# Side-chain swaps in a minibinder for nucleoside 2-deoxyribosyltransferase

The target is nucleoside 2-deoxyribosyltransferase from Aquisalimonas.

Target sequence: MRCYFAGALFNLAEKRFNRELTDAVRARYPGVEFILPQERAAQFLHLEDWSARMFADCIAMIDASDVVVTILDGPDADSGTSLELGYAYARGMPIIGIRTDFRGSEDRGLNLMLANVCTTLLLEPLDDLGALADQVADALRALPAEG

Starting binder: SLEEEVAEELEELIEELIEEARENDDPAQDVKDAFYHFLAQRADLLSPSRREELIEEVEAAAEEYEEEREAAAQ

All structures and outcomes here are computed predictions rather than laboratory measurements.

## I55L

Binder residue I55, in helix 3, rests against the target's L45. With leucine in its place, predicted affinity increases.

L55 keeps that contact and also reaches the target's H46, while the binder's F38 picks up target N11. Leucine branches farther from the backbone than isoleucine, which may suit both the helix and the reach to H46. This variant becomes the working design.

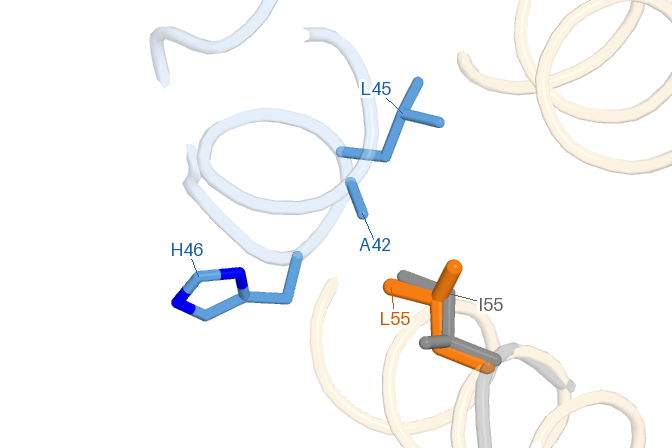
I55L near target A42, L45 and H46, with the old side chain in gray, the new one in orange and target residues in blue. Here and below, any dashes link polar atoms that lie close in one sampled model; the text goes by what most predictions agree on, which may be fewer bonds.

## L17P and D33P

L17, in binder helix 1, only grazes target L12. D33, in helix 2, forms a salt bridge with the target's K15 and a backbone hydrogen bond to Q38, and sits near the like-charged E39. Two prolines here are expected to hurt badly.

No reliable binding arrangement emerges. Proline lacks the amide hydrogen that helices depend on, so either swap could distort the binder. Neither is kept.

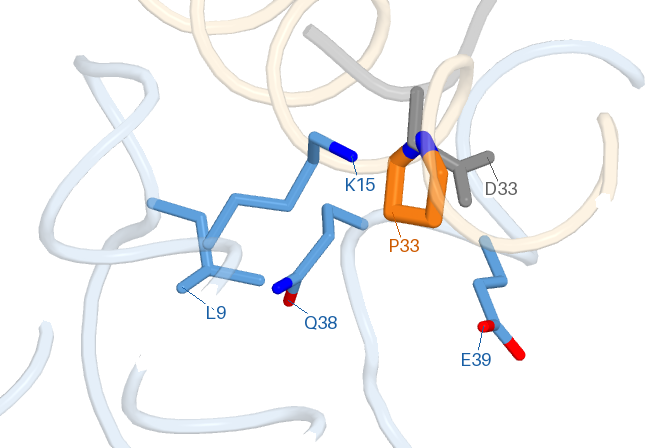
D33P beside target L9, K15, Q38 and E39.

## F38Q and L55I

F38, in binder helix 2, touches target F10 and N11, while L55 meets target L45 and H46. The variant with glutamine at 38 and isoleucine back at 55 is expected to be a weaker binder.

Q38 in the binder hardly reaches target F10, I55 loses H46, and the salt bridge from binder D30 to target K15 disappears. Undoing a helpful swap probably contributes, and so may losing the aromatic ring. The working design stands.

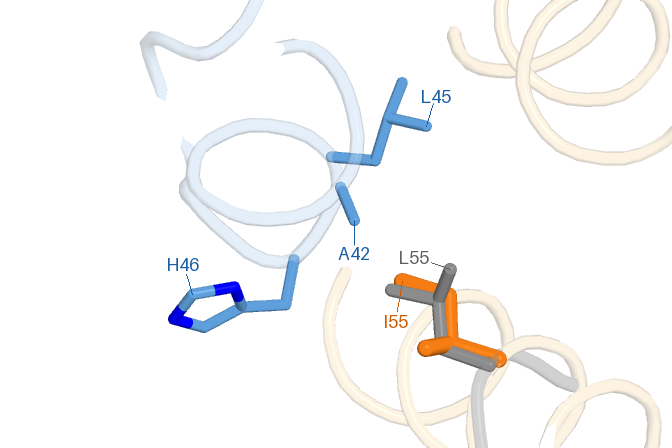
L55I with target A42, L45 and H46.

## L17F and D33N

Binder L17, at the edge of target L12, becomes phenylalanine. Binder D33, which engages target K15, Q38 and E39, becomes its neutral relative asparagine. Predicted affinity decreases sharply.

F17 makes fuller contact with L12, but N33 has neither the K15 salt bridge nor the Q38 hydrogen bond. Binder D30 loses its bridge to K15 too. Disruption of this polar cluster is a plausible cause, though the swaps cannot be judged separately. Both are dropped.

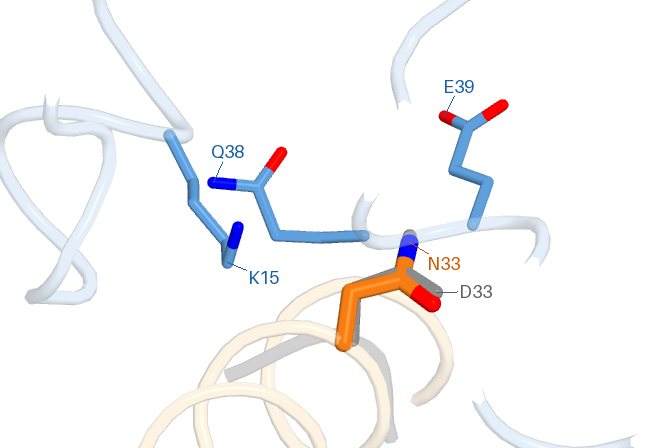
D33N among target K15, Q38 and E39.

## N24H and A40M

N24, in binder helix 1, lies against target R16. A40, in helix 2, just brushes target L45 and W50. Histidine and methionine together are expected to help.

H24 hydrogen-bonds to R16, and M40 extends to the target's L9, A41, L45 and W50. Binder E20 also gains a salt bridge to R16, and binder H37 a hydrogen bond to the L9 backbone. Methionine plausibly fills a hydrophobic space that alanine leaves open, but the credit belongs to the pair. Both join the working design.

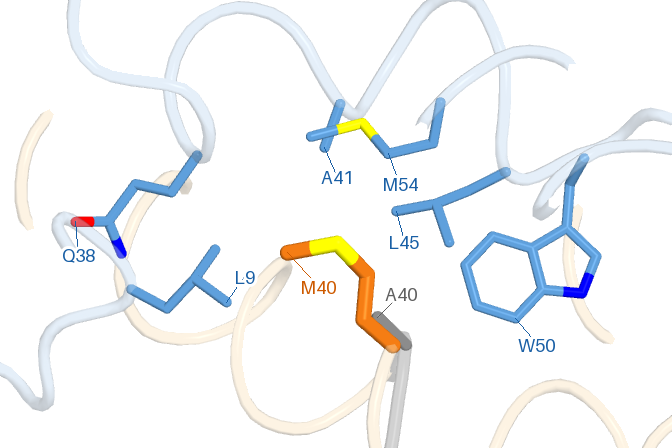
A40M surrounded by target L9, Q38, A41, L45, W50 and M54.

## D30F and D33Q

Both aspartates sit in binder helix 2, where D30 forms salt bridges with target K15 and R19, and D33 with K15. Changing them to phenylalanine and glutamine is expected to make a much weaker binder.

The variant has no dependable predicted placement on the target. Removing both negative charges beside a basic patch while adding bulk is a likely reason. The aspartates stay.

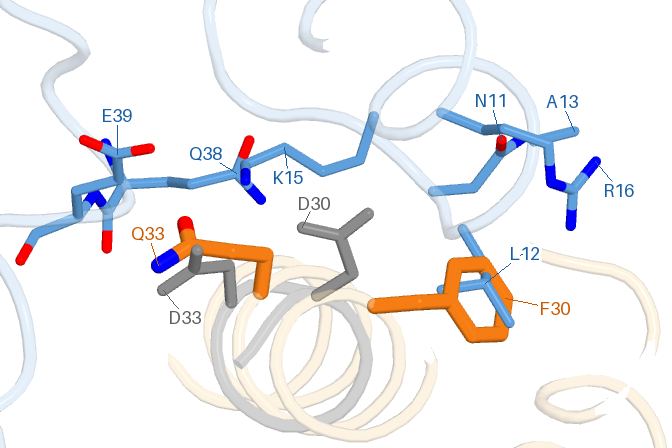
D30F and D33Q laid onto the earlier design's pose, near target K15, R16, Q38 and E39.

## A34V, H37Y and E52G

In binder helix 2, A34 touches target N11 and L12, while H37 contacts target L9 and F10 and hydrogen-bonds to the L9 backbone. E52, in helix 3, leans on target H46. With all three swapped, predicted affinity is about the same.

V34 adds K15, Y37 trades L9 for A8 and Q38, and G52 nearly lets go of H46. Binder E20, H24 and D26 each lose an interaction with target R16. Gains and losses may cancel, and the swaps are not adopted.

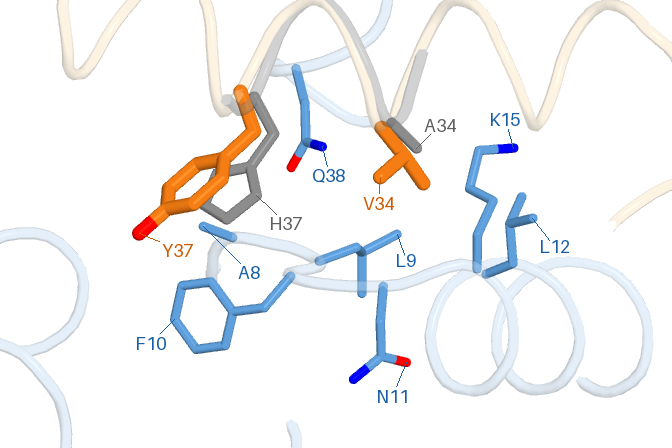
A34V and H37Y with target A8, L9, F10, N11, L12, K15 and Q38.

## M40Q and L55I

Binder M40 nestles among target L9, A41, L45 and W50, and binder L55 spans target L45 and H46. Glutamine at 40 with isoleucine at 55 is expected to hurt.

Q40 reaches much the same patch, exchanging A41 for M54, but brings a polar amide into greasy surroundings. I55 again loses H46. That reversal alone could explain the decline, so glutamine's share is uncertain. M40 and L55 remain.

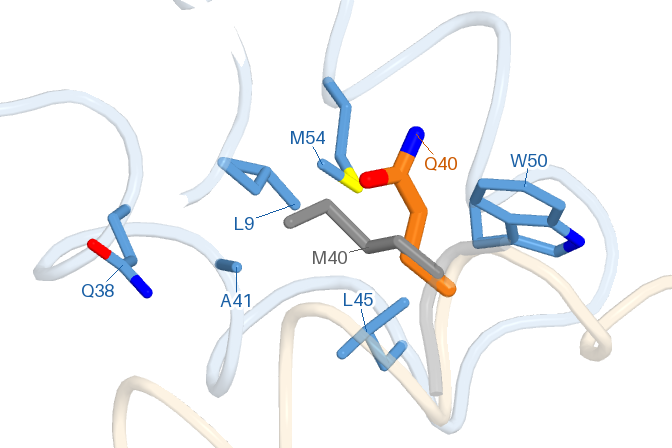
M40Q among target L9, Q38, A41, L45, W50 and M54.

## A34V

Here the only change is valine for binder A34, which touches target N11 and L12. Predicted affinity is essentially unchanged.

V34 also reaches target K15, but binder E20 loses its salt bridge to target R16, and binder H24 its hydrogen bond. The site seems to accept a slightly larger side chain without rewarding it. The working design keeps alanine.

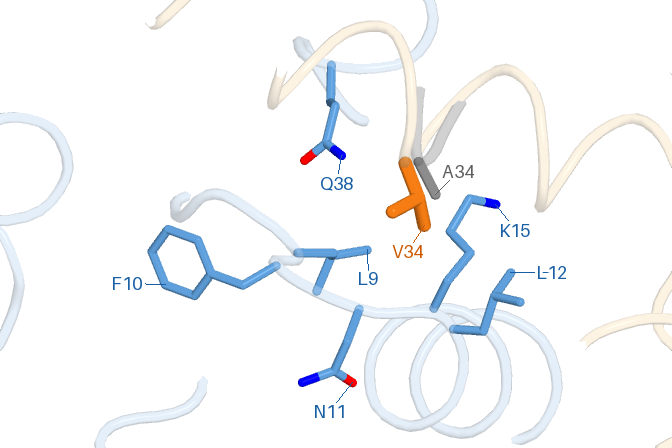
A34V near target N11, L12 and K15.

## Y36R, D44T and R51E

In binder helix 2, Y36 covers target A42 and L45, and D44 hydrogen-bonds to target W50. R51, in helix 3, hydrogen-bonds to the backbone of target L45 and L47. After these three swaps, predicted affinity falls steeply.

No convincing complex is predicted. Glutamate cannot replace arginine as a donor to backbone carbonyls, and it might repel the target's E48. The other swaps also alter existing contacts, so the blame cannot be assigned. All three are discarded.

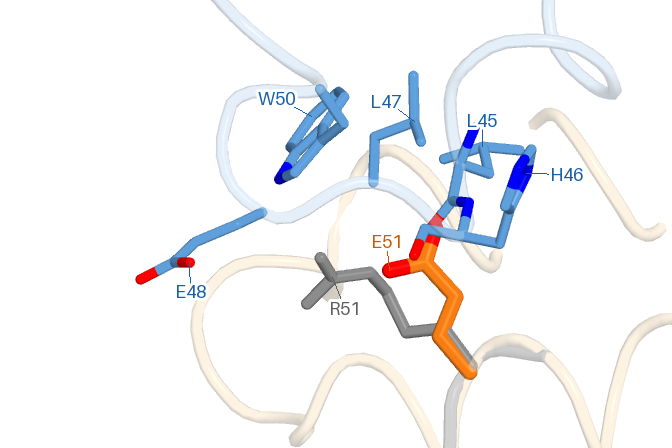
R51E laid onto the earlier design's pose, beside target L45, H46, L47, E48 and W50.

## A34V and H37Y

Binder A34 neighbors target N11 and L12, and binder H37 lies along target L9 and F10. Valine and tyrosine, this time with E52 intact, are expected to make little difference.

V34 adds K15, and Y37 meets A8, F10 and Q38 but gives up the hydrogen bond to the L9 backbone. The E20 salt bridge to target R16 goes as well. This looks like an even trade, and the working design is unchanged.

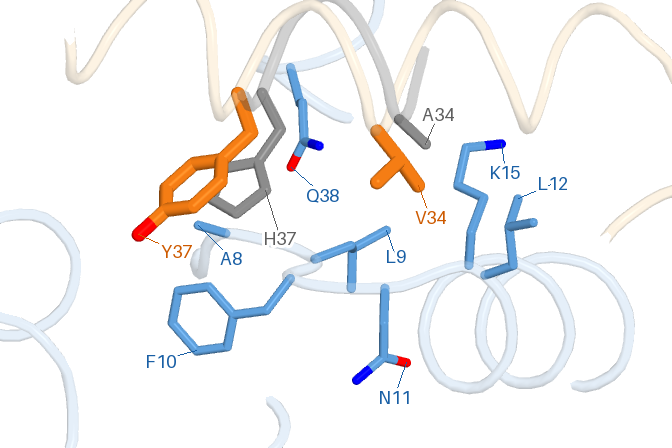
A34V and H37Y alongside target A8, L9, F10, N11, L12, K15 and Q38.

## A43E

A43, in binder helix 2, sits against target W50. The glutamate variant is expected to be a far weaker binder.

E43 keeps that contact and even hydrogen-bonds to W50, yet binder D30 and D33 both lose their salt bridges to target K15. A larger, charged side chain may be costly to bury here and may nudge the helix out of position. An added hydrogen bond does not guarantee a better design, and alanine stays.

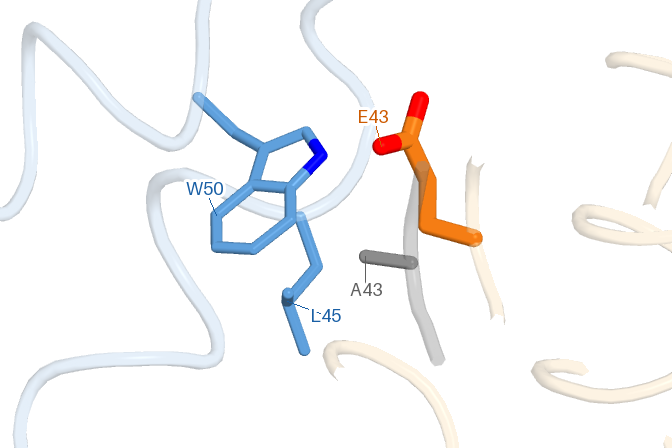
A43E next to target L45 and W50.

## E20A and L39F

E20, in binder helix 1, touches target L12 and forms a salt bridge with R16. L39, in helix 2, contacts target L45. Alanine and phenylalanine in these places are expected to hurt considerably.

A20 loses the bridge and scarcely reaches L12, while F39 finds no new partner. The binder also loses hydrogen bonds to target R16 and Q38, and D26's salt bridge to R19. Weaker pairing with the arginines could be responsible, as could crowding by the ring. Neither swap is retained.

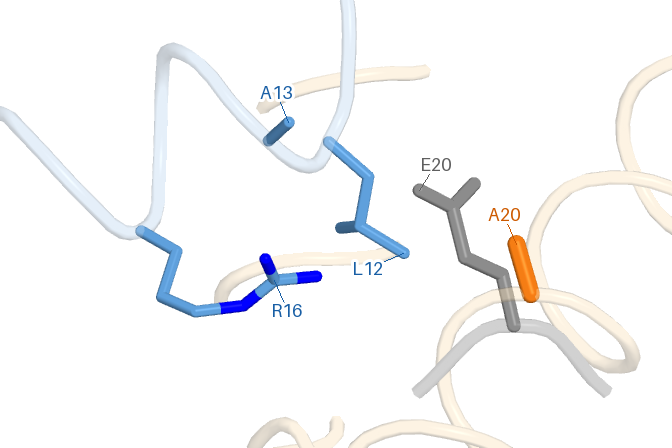
E20A near target L12, A13 and R16.

## D33H and D44I

Binder D33 pairs with target K15 and makes a backbone hydrogen bond to Q38. Farther along helix 2, D44 hydrogen-bonds to target W50. With histidine and isoleucine substituted, predicted affinity decreases greatly.

The binder's position on the target becomes uncertain. Isoleucine's side chain cannot hydrogen-bond to W50, and histidine may fit poorly at 33, but either could be the main problem. The working design carries on as it was.

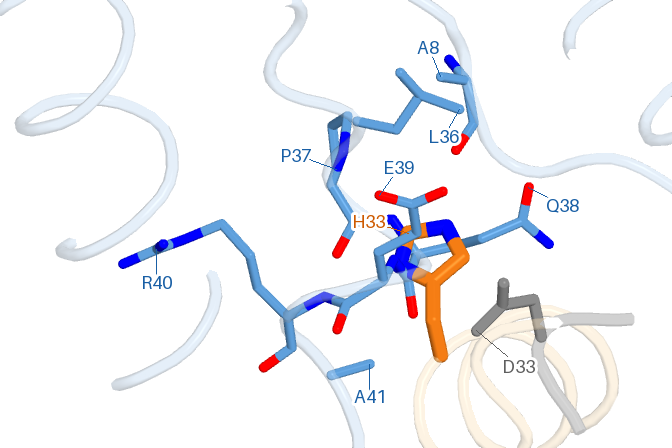
D33H laid onto the earlier design's pose, with target residues including L36, Q38 and E39.

## D33T, A34V and H37Y

Binder D33, between the target's positive K15 and negative E39, becomes threonine. Valine replaces A34 beside target N11 and L12, and tyrosine replaces H37 beside target L9 and F10. The result is expected to be a stronger binder.

T33 gives up the salt bridge but still touches K15, Q38 and E39, and keeps the backbone hydrogen bond to Q38. V34 stays with N11 and L12, and Y37 meets A8, F10 and Q38. Those two swaps were neutral as a pair, so D33T makes the difference in this setting.

Threonine probably relieves repulsion from E39 while preserving the local fit. Removing the charge seems insufficient by itself, since variants with proline, asparagine, glutamine or histidine here all fared poorly, although each carried another swap. All three changes enter the working design.

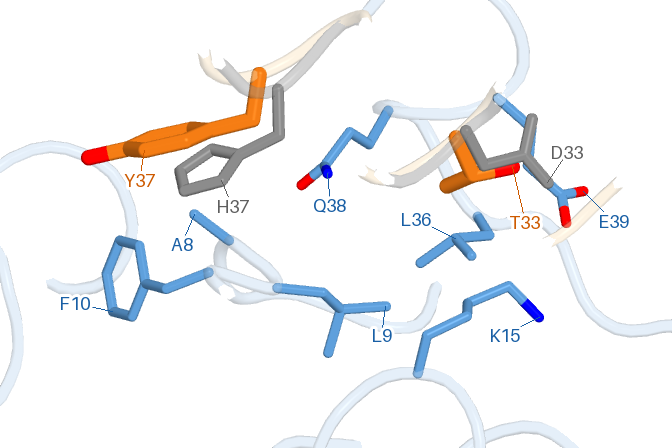
D33T and H37Y with target A8, L9, F10, K15, Q38 and E39.

## Y36L, Y37H and L39F

Along binder helix 2, Y36 touches target A42, Y37 meets target A8, F10 and Q38, and L39 rests on target L45. Swapping all three is expected to weaken binding substantially.

L36 and F39 keep the same partners, and H37 exchanges Q38 for L9. Binder T33 loses its hydrogen bond to Q38, and helix 3 loses its E52 contact with target H46 and its L55 contact with target A42. These shifts do not clearly explain so large a drop. L39F appears in two poor variants, which makes it a suspect, but it is never tested alone. The swaps are left out.

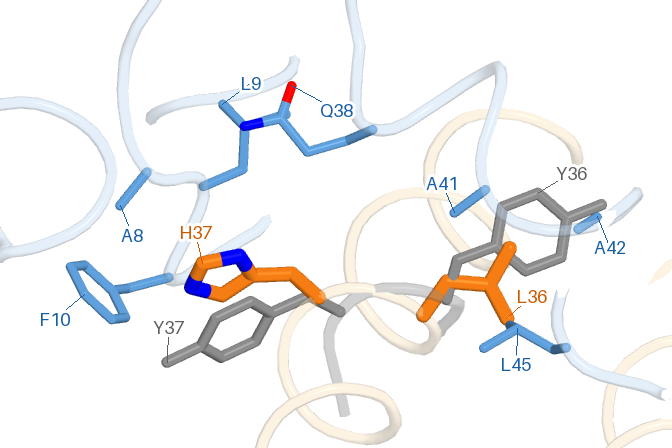
Y36L and Y37H near target A8, L9, F10, Q38, A41, A42 and L45.

## The final design

The best design overall carries N24H, D33T, A34V, H37Y, A40M and I55L. It is expected to be a much stronger binder than the starting sequence, and its interface is predicted with confidence.

Final binder: SLEEEVAEELEELIEELIEEAREHDDPAQDVKTVFYYFLMQRADLLSPSRREELLEEVEAAAEEYEEEREAAAQ

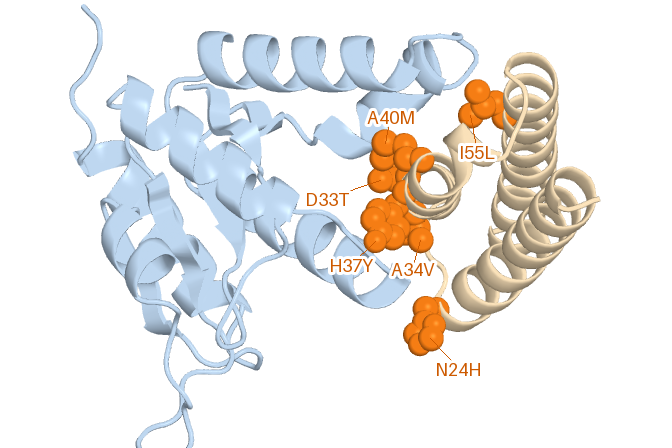
The whole final complex, with the target in pale blue, the binder in pale orange and side chains that differ from the start as orange spheres.

## What this target wants

The predictions favor acidic partners for the target's basic K15, R16 and R19, supplied by binder D26 and D30, with E20 and H24 nearby. At binder position 33, close to target E39, they favor a small, neutral threonine that preserves the backbone hydrogen bond to Q38, at least alongside V34 and Y37. Position 34 accepts alanine or valine, and 37 accepts histidine or tyrosine.

Around the target's L45 and W50, the favored binder side chains are hydrophobic: leucine at 39, a long methionine at 40, a small alanine at 43, and leucine rather than isoleucine at 55. Binder D44 and R51 border this patch with hydrogen bonds to W50 and the target backbone.

The clearest single swap to avoid is glutamate at 43. From combined swaps, the predictions also argue against helical prolines, removing the charge at 30, phenylalanine at 39, and giving up the aromatic residues at 36 and 38 or the hydrogen bonds from 44 and 51.